# Substitutions at an antibody interface with a helix-turn-helix protein

The starting design is an antibody Fv modelled against a helix-turn-helix domain-containing protein from Streptosporangiaceae. Its heavy chain (HC) lies across a target helix and the neighbouring strands, while its light chain (LC) meets the C-terminal tail.

Target: MKPTNRSDRVRVRRHTCECKATIYELCAAGGLLFIRRTTRGKKLEIRETERLIAPRMEELWVRLLSGEVH

Starting design: VH: QVQLQQSGPRLVRPSQTLSLTCAISGDSANIEYDPWSWIRQSPSRGLEWLGRTSVRKRQRNDYAVSVKSRITVNPDTSRNQFTLQLNSVTPEDTALYYCARLFGLPGLGIHYFDYWGQGTLVTVSS VL: QSALTQPASVSGSPGQSITISCTGTSSNIGYYDDVSWYQQHPDKAPKVLLYEVSTRLSGVSSRFSGSKSGNTASLTISGLQAEDQADYHCSSRASKYTWVFGGGTKLTVL

A model of the two together, with the target as the first chain:
Amino acid sequence: MKPTNRSDRVRVRRHTCECKATIYELCAAGGLLFIRRTTRGKKLEIRETERLIAPRMEELWVRLLSGEVH
Amino acid sequence: QVQLQQSGPRLVRPSQTLSLTCAISGDSANIEYDPWSWIRQSPSRGLEWLGRTSVRKRQRNDYAVSVKSRITVNPDTSRNQFTLQLNSVTPEDTALYYCARLFGLPGLGIHYFDYWGQGTLVTVSS
Amino acid sequence: QSALTQPASVSGSPGQSITISCTGTSSNIGYYDDVSWYQQHPDKAPKVLLYEVSTRLSGVSSRFSGSKSGNTASLTISGLQAEDQADYHCSSRASKYTWVFGGGTKLTVL
Repeated sequence: MKPTNRSDRVRVRRHTCECKATIYELCAAGGLLFIRRTTRGKKLEIRETERLIAPRMEELWVRLLSGEVH
Repeated sequence: QVQLQQSGPRLVRPSQTLSLTCAISGDSANIEYDPWSWIRQSPSRGLEWLGRTSVRKRQRNDYAVSVKSRITVNPDTSRNQFTLQLNSVTPEDTALYYCARLFGLPGLGIHYFDYWGQGTLVTVSS
Repeated sequence: QSALTQPASVSGSPGQSITISCTGTSSNIGYYDDVSWYQQHPDKAPKVLLYEVSTRLSGVSSRFSGSKSGNTASLTISGLQAEDQADYHCSSRASKYTWVFGGGTKLTVL
């Protein structure tokens, strides 16, 4: 289940496996991208990066995936 | 892969300026994408973070209180490198100096030094 | 005079578990979860093992684990092996744009 907010018009472009307790999403809003982390535990925790231009945030996404996979 | 290659003099006289350079290369290795730091190591103090530079939007430098009055870290985006200048050195500044990349996802509270230079042992002595 | 206090040395036998502490203040470890651990073998640069207190980087053995309580972070190495003999350093964010390190701990595997 993903939060939605009509005022932000956030679109999820990519995400890590939803089968894990911590899920990362590459999101788009207003011509910028950001990464949202959702952690499921005793309570739901959601954190977001600042919003950056697509080339920069896409590079951060790739590096995040490389750190999490390797 | 990111590589950090350090260069600079290994012997510096007291009261002079210690000057080191860190050249950045490899895939996705752009000085403009991340904060870059200098960290030194000595037997008496262990690792000591000295300062950083970031040029993502505009240049921002931040330094450890212990060296703030004497340190400058300068980015050189055209050469994809950054430098350390530490003024008025004393024998207490003798240490193994590293440059390092700070990988980070601000807002998520994720930061760590993932790539390090090879280290430069600088001796401050007459 | 490191900003974070670690024991100077610890030792253990193969197969045992050991824990290395890292104590700071309410302004760094007690405030931020931006805590990382580094392994350093002789004549090598440090290599990051954990970030955000307990998250292992890819390729780091599950024998390495981390935790934090109050102003103290801990690194635990289970199933101790000879290759674990190294120096271990903790680091914490100390402000929005600054970091601090511990003095380092030499781990000897007997």

All structures and binding effects here come from computation, not experiment. Numbering runs sequentially along each chain rather than by an antibody scheme.

HC Phe103 and Leu105, in CDR-H3, rest on target Arg63 and Leu64 in the helix, and HC Leu108 lies against the strands. Salt bridges join HC Asp34 to target Arg63, HC Arg56 to target Glu50, and LC Glu52 to target Arg37. Each mutant is built from, and compared with, the best design so far: the incumbent.

## CDR-H3 and the light chain

Mutant 1 changes HC aspartate 114 to glutamate and LC serine 58 to leucine. The aspartate, in CDR-H3, has no stable target contact; the serine, in CDR-L2, hydrogen-bonds to the backbone of target Gly67 and Val69. With this pair tried, modelled binding rises sharply, and the mutant becomes the incumbent.

HC Glu114 forms a salt bridge with target Arg63, plausibly because its extra methylene supplies the reach. LC Leu58 trades the hydrogen bonds for packing against target Ser66 and His70, and HC Phe103 gains target Leu60 and Leu64. Either substitution could be responsible.

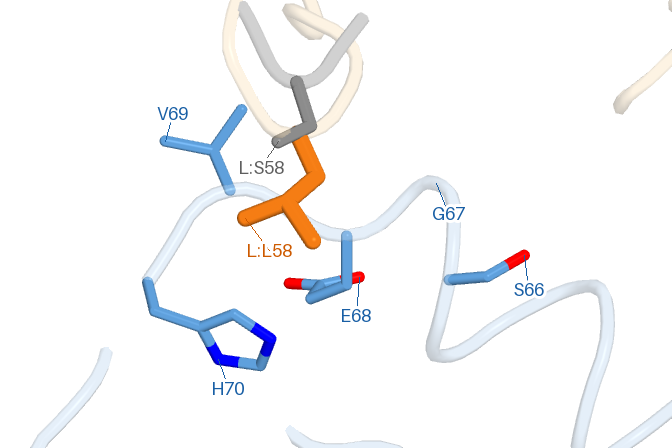
LC serine 58 to leucine, with the old side chain gray, the new one orange, and target Ser66 through His70 blue. Dashes in these pictures mark polar contacts in a single prediction; a bond that most other predictions lack is treated as absent in the text.

Mutant 2 changes HC phenylalanine 103 to tryptophan, leucine 105 to valine and leucine 108 to lysine. The first two share target Leu60 and Leu64. HC Leu108 touches target Tyr24, Arg37 and Arg47 through Thr49, with a backbone hydrogen bond to Arg37. Applied to the incumbent, the set is predicted to be highly detrimental to binding.

No reliable bound arrangement emerges. A lysine between arginines may be repelled, and the resized side chains may fit the helix poorly.

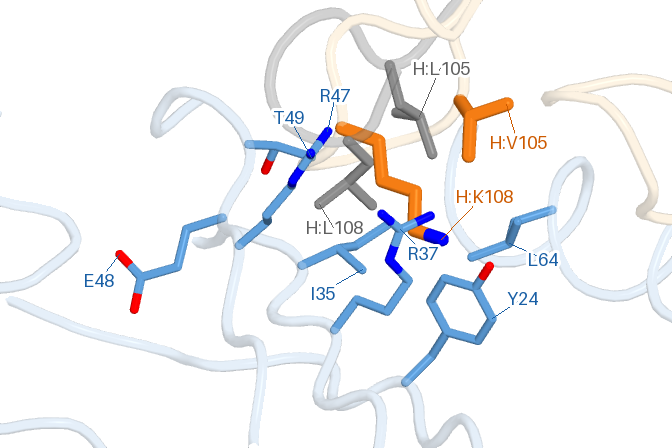
HC leucine 108 to lysine and leucine 105 to valine, overlaid on the earlier pose near target Tyr24, Arg37, Arg47 and Leu64.

Mutant 3 changes HC leucine 105 to isoleucine, LC arginine 56 to valine and LC leucine 58 to arginine. HC Leu105 contacts target Thr49, Leu60 and Leu64; LC Arg56 grazes the tail, where LC Leu58 meets target Ser66 and His70. Scoring these suggests poorer binding, so the incumbent stays.

LC Arg58 hydrogen-bonds to the backbone of target Leu65 and leans on Glu68. However, neither HC Ile105 nor Phe103 packs against target Leu60, and that thinner hydrophobic coverage may explain the decline.

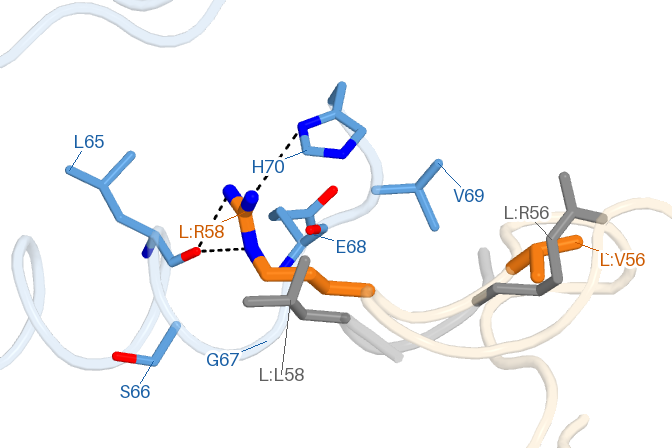
LC leucine 58 to arginine and arginine 56 to valine beside target Leu65 through His70.

Mutant 4 changes HC phenylalanine 103 to glutamine, LC aspartate 33 to methionine and LC leucine 57 to tyrosine. The phenylalanine covers target Leu60, Arg63 and Leu64, the aspartate has no lasting partner, and the leucine meets target Gly67. With these substitutions, predicted binding suffers badly.

The complex cannot be placed with confidence. Glutamine is probably a poor substitute for a ring lying on leucines, although the LC changes may contribute.

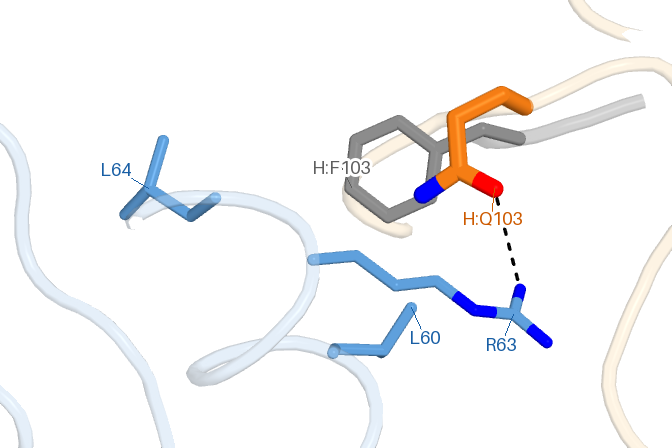
HC phenylalanine 103 to glutamine with target Leu60, Arg63 and Leu64.

Mutant 5 changes HC arginine 56 to histidine, leucine 102 to threonine and phenylalanine 103 to aspartate. The arginine pairs with target Glu50, the leucine brushes target Arg63, and the phenylalanine covers the helix. When these are tried, binding drops steeply, per the model.

There is no trustworthy pose to inspect. Burying a carboxylate against leucines would be costly, and the arginine's salt bridge is probably forfeited too.

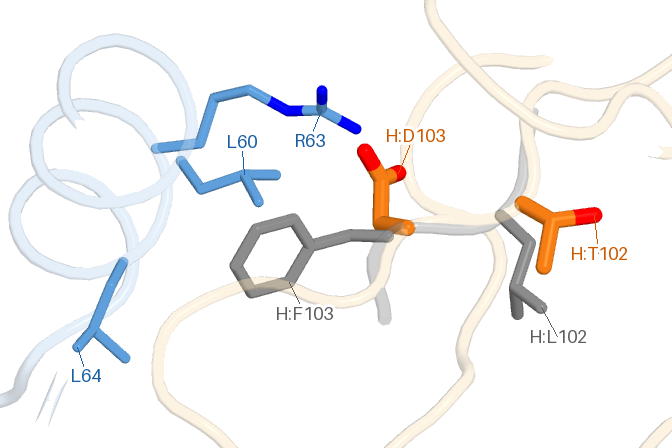
HC phenylalanine 103 to aspartate and leucine 102 to threonine, overlaid on the earlier pose with target Leu60, Arg63 and Leu64.

Mutant 6 changes HC arginine 101 to leucine, leucine 105 to phenylalanine and leucine 108 to tryptophan. The arginine sits near the like-charged target Arg63, while the leucines fit against the helix and strands respectively. Applied together, the substitutions are predicted to harm binding severely.

The model finds no convincing docking. Two larger aromatics may overfill the leucine sites, outweighing any relief from charge repulsion.

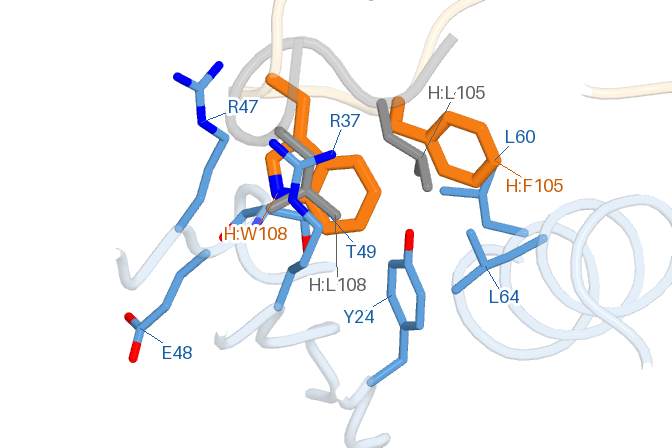
HC leucine 108 to tryptophan and leucine 105 to phenylalanine near target Tyr24, Arg37, Thr49, Leu60 and Leu64.

Mutant 7 changes HC leucine 105 to isoleucine and LC tyrosine 51 to glycine. The leucine spans target Thr49, Leu60 and Leu64; the framework tyrosine only skims target Tyr24, Leu64, Gly67 and Glu68. Scoring the pair suggests much poorer binding.

Its placement is uncertain. Because mutant 3 keeps a pose with the same isoleucine, suspicion falls on the glycine, which may remove bulk that supports nearby loops.

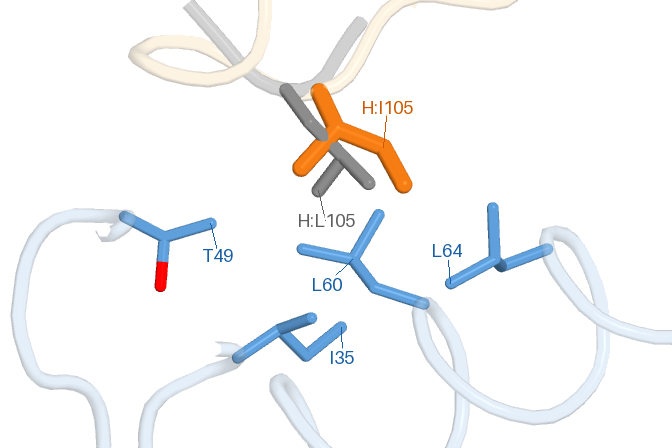
HC leucine 105 to isoleucine among target Ile35, Thr49, Leu60 and Leu64.

## Around the charged face of the helix

Mutant 8 changes HC tyrosine 33, HC leucine 102 and LC aspartate 33, each to glutamate. The tyrosine, in CDR-H1, makes a backbone hydrogen bond to target Arg56; the leucine grazes target Arg63; the aspartate has no persistent contact. With these three, predicted binding improves, and this mutant becomes the incumbent.

HC Glu33 keeps the hydrogen bond and adds packing and a salt bridge with target Arg56. HC Glu102 makes a backbone hydrogen bond to target Arg63, HC Lys57 gains a salt bridge to target Glu50, and LC Glu33 remains unengaged. Added negative charge plausibly suits this arginine-rich surface, though no single substitution can be credited.

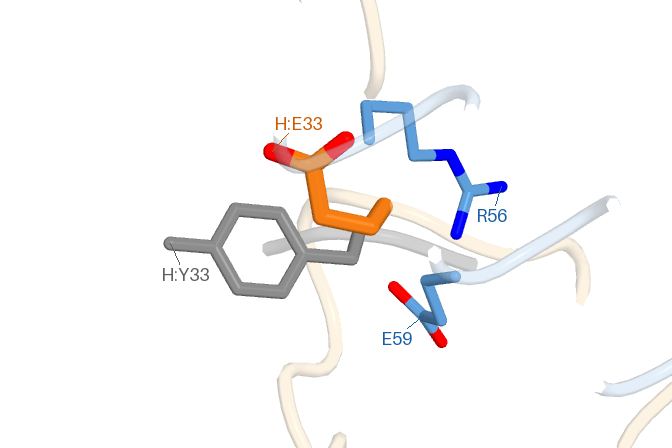
HC tyrosine 33 to glutamate beside target Arg56 and Glu59.

Mutant 9 changes HC arginine 101 to serine, HC leucine 108 to aspartate and LC leucine 57 to glycine. These lie near target Arg63, on the strands and against target Gly67, respectively. Applied to the incumbent, the set is predicted to be strongly detrimental.

No dependable complex results. Despite the nearby target arginines, aspartate probably cannot replace the nonpolar packing of HC Leu108; the other substitutions may add to the loss.

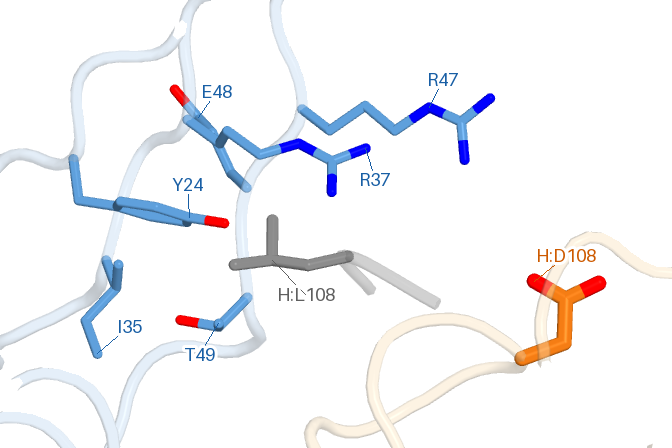
HC leucine 108 to aspartate, overlaid on the earlier pose with target Tyr24, Ile35, Arg37 and Arg47 through Thr49.

Mutant 10 changes HC arginine 56 to asparagine, arginine 101 to glutamine and glutamate 114 to tryptophan. HC Arg56 pairs with target Glu50, and HC Glu114 with target Arg63, close to HC Arg101. Scoring the trio suggests far poorer binding.

Both salt bridges disappear, although HC Trp114 rests against target Arg63. HC Glu102 also loses its hydrogen bond, and HC Phe103 leaves target Leu60. Disruption around target Arg63 is a likely cause.

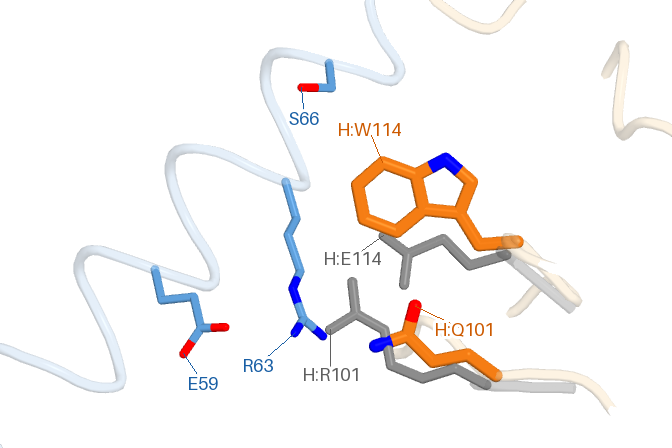
HC glutamate 114 to tryptophan and arginine 101 to glutamine with target Glu59, Arg63 and Ser66.

Mutant 11 changes HC serine 28 to arginine, glutamate 33 to lysine and tyrosine 115 to asparagine. The serine brushes target Glu59, the glutamate pairs with target Arg56, and the tyrosine has no regular contact. With these changes, computed binding is essentially unaffected, and the incumbent stays.

HC Arg28 grazes target Pro55, and HC Lys33 retains only the backbone hydrogen bond. A new salt bridge from HC Arg101 to target Glu59 may compensate, or the lost one may matter little.

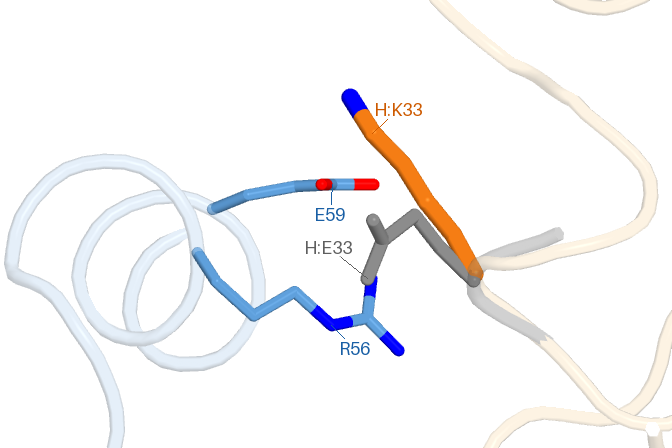
HC glutamate 33 to lysine beside target Arg56 and Glu59.

Mutant 12 changes HC serine 28, arginine 56 and tyrosine 115, each to histidine. Only the arginine has a firm partner, target Glu50. With the histidines tried, modelled binding holds roughly steady, and none is kept.

HC His28 packs against target Glu59, HC His56 scarcely reaches target Glu50, and HC Arg101 again pairs with target Glu59. The salt bridge from HC Arg56 thus appears replaceable.

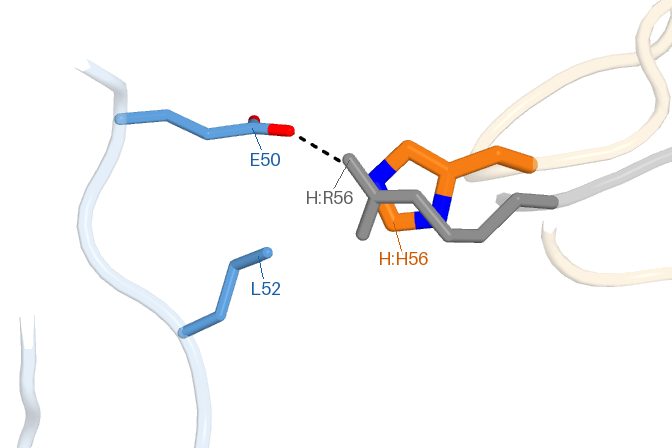
HC arginine 56 to histidine near target Glu50 and Leu52.

## The strands and the surrounding rim

Mutant 13 changes HC glycine 107 and leucine 108, both to tyrosine. The glycine lightly touches target Arg47 and Glu48, next to the leucine's site on the strands. Applied here, the pair is predicted to damage binding greatly.

HC Tyr107 meets target Glu50, and HC Tyr108 hydrogen-bonds to the backbone of target Arg37 and Arg47. Packing against target Tyr24 is lost, however, and HC Arg56 approaches target Arg56. The rings may shift the fit at a cost that new hydrogen bonds cannot repay.

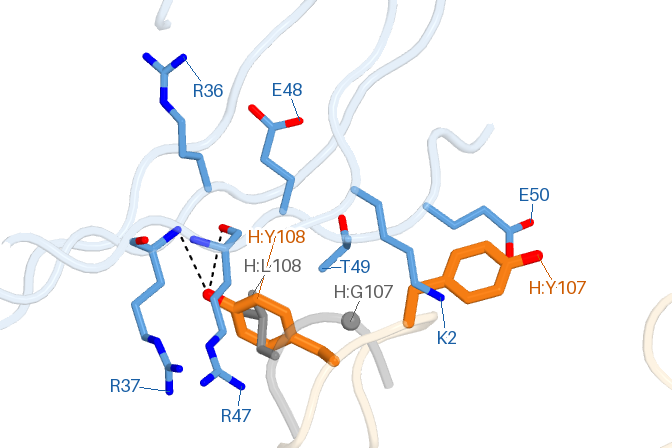
HC leucine 108 and glycine 107 to tyrosine near target Arg37 and Arg47 through Glu50.

Mutant 14 changes HC aspartate 34 to isoleucine and leucine 108 to tyrosine. The aspartate bridges target Arg56 and Arg63, while the leucine sits against target Tyr24 and its neighbours. For this pair, expected binding suffers heavily.

The model settles on no clear pose. Removing the salt bridges probably compounds an awkward aromatic fit on the strands.

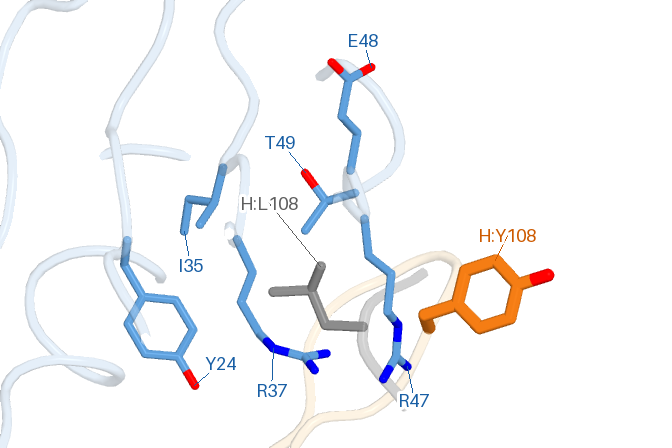
HC leucine 108 to tyrosine with target Tyr24, Ile35, Arg37 and Arg47 through Thr49.

Mutant 15 changes HC arginine 101 to tyrosine and leucine 108 to tryptophan. The arginine neighbours target Arg63, and the leucine occupies its strand site. When the two are tried, binding falls sharply, per the model.

The bound geometry is unresolved. HC Leu105 is intact this time, which adds suspicion to the tryptophan's bulk, but both mutants carrying that tryptophan also replace HC Arg101.

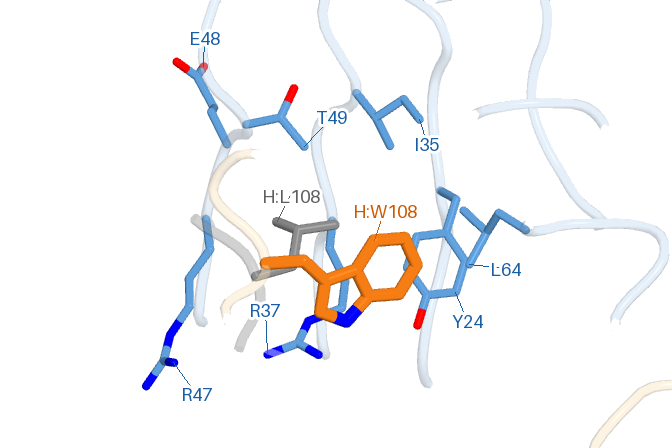
HC leucine 108 to tryptophan, overlaid on the earlier pose near target Tyr24, Ile35, Arg37, Arg47 and Leu64.

Mutant 16 changes HC glutamate 33 back to tyrosine, HC arginine 56 to glutamate and LC tyrosine 51 to arginine. The old HC residues pair with target Arg56 and Glu50 respectively, and the LC tyrosine grazes target Leu64. Scoring the set suggests better binding, making this the incumbent.

HC Glu56 takes over the salt bridge to target Arg56, against which HC Tyr33 packs, while HC Lys57 still serves target Glu50. LC Arg51 makes only glancing contacts. LC Glu33 replaces LC Glu52 as the partner of target Arg37, HC Leu108 gains target Ile35, and HC Tyr112 hydrogen-bonds to target Ser66. Better charge matching is a plausible explanation, although the substitutions are not tested separately.

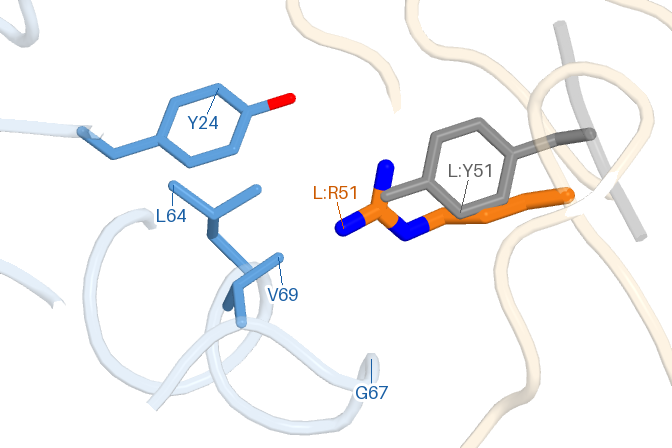
LC tyrosine 51 to arginine with target Tyr24, Leu64, Gly67 and Val69.

## The whole interface

Mutant 16 is the best design overall, with a confidently modelled interface and far better predicted binding than the start. It carries HC Glu56, Glu102 and Glu114, together with LC Glu33, Arg51 and Leu58.

Final design: VH: QVQLQQSGPRLVRPSQTLSLTCAISGDSANIEYDPWSWIRQSPSRGLEWLGRTSVEKRQRNDYAVSVKSRITVNPDTSRNQFTLQLNSVTPEDTALYYCAREFGLPGLGIHYFEYWGQGTLVTVSS VL: QSALTQPASVSGSPGQSITISCTGTSSNIGYYEDVSWYQQHPDKAPKVLLREVSTRLLGVSSRFSGSKSGNTASLTISGLQAEDQADYHCSSRASKYTWVFGGGTKLTVL

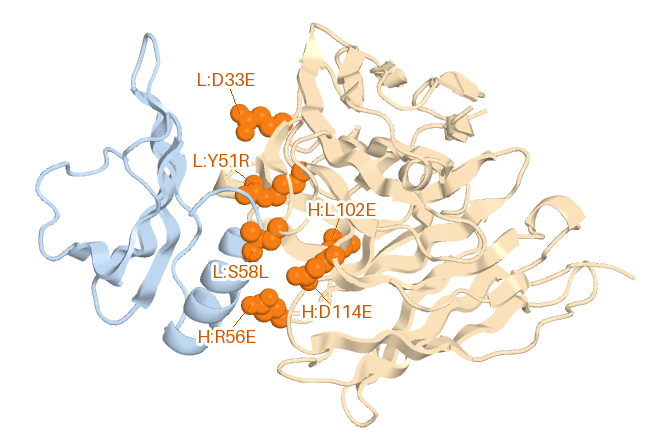
The final complex, with the target pale blue, the binder pale orange, and side chains that differ from the start as orange spheres.

The predictions favor a closely fitted hydrophobic centre: HC Phe103 and Leu105 on target Leu60 and Leu64, and HC Leu108 on the strands beside target Tyr24. Every mutant altering one of these fares worse, though always alongside other substitutions.

Around that centre, they favor acids facing arginines: HC Asp34 and Glu114 at target Arg63, HC Asp34 and Glu56 at target Arg56, and LC Glu33 at target Arg37 and Arg47. HC Lys57 complements target Glu50, and CDR-L2 holds the tail through packing, backbone hydrogen bonds and a salt bridge from LC Arg56 to target Glu68. HC positions 28, 33 and 115 appear tolerant.

The predictions argue against charged or aromatic residues at HC 108, polar ones at HC 103, reshaping HC Leu105, glycine at LC 51, and removing the acids at HC 34 or 114. They also favor keeping HC Arg101, despite its like-charged neighbour, since every mutant replacing it is predicted to bind far worse.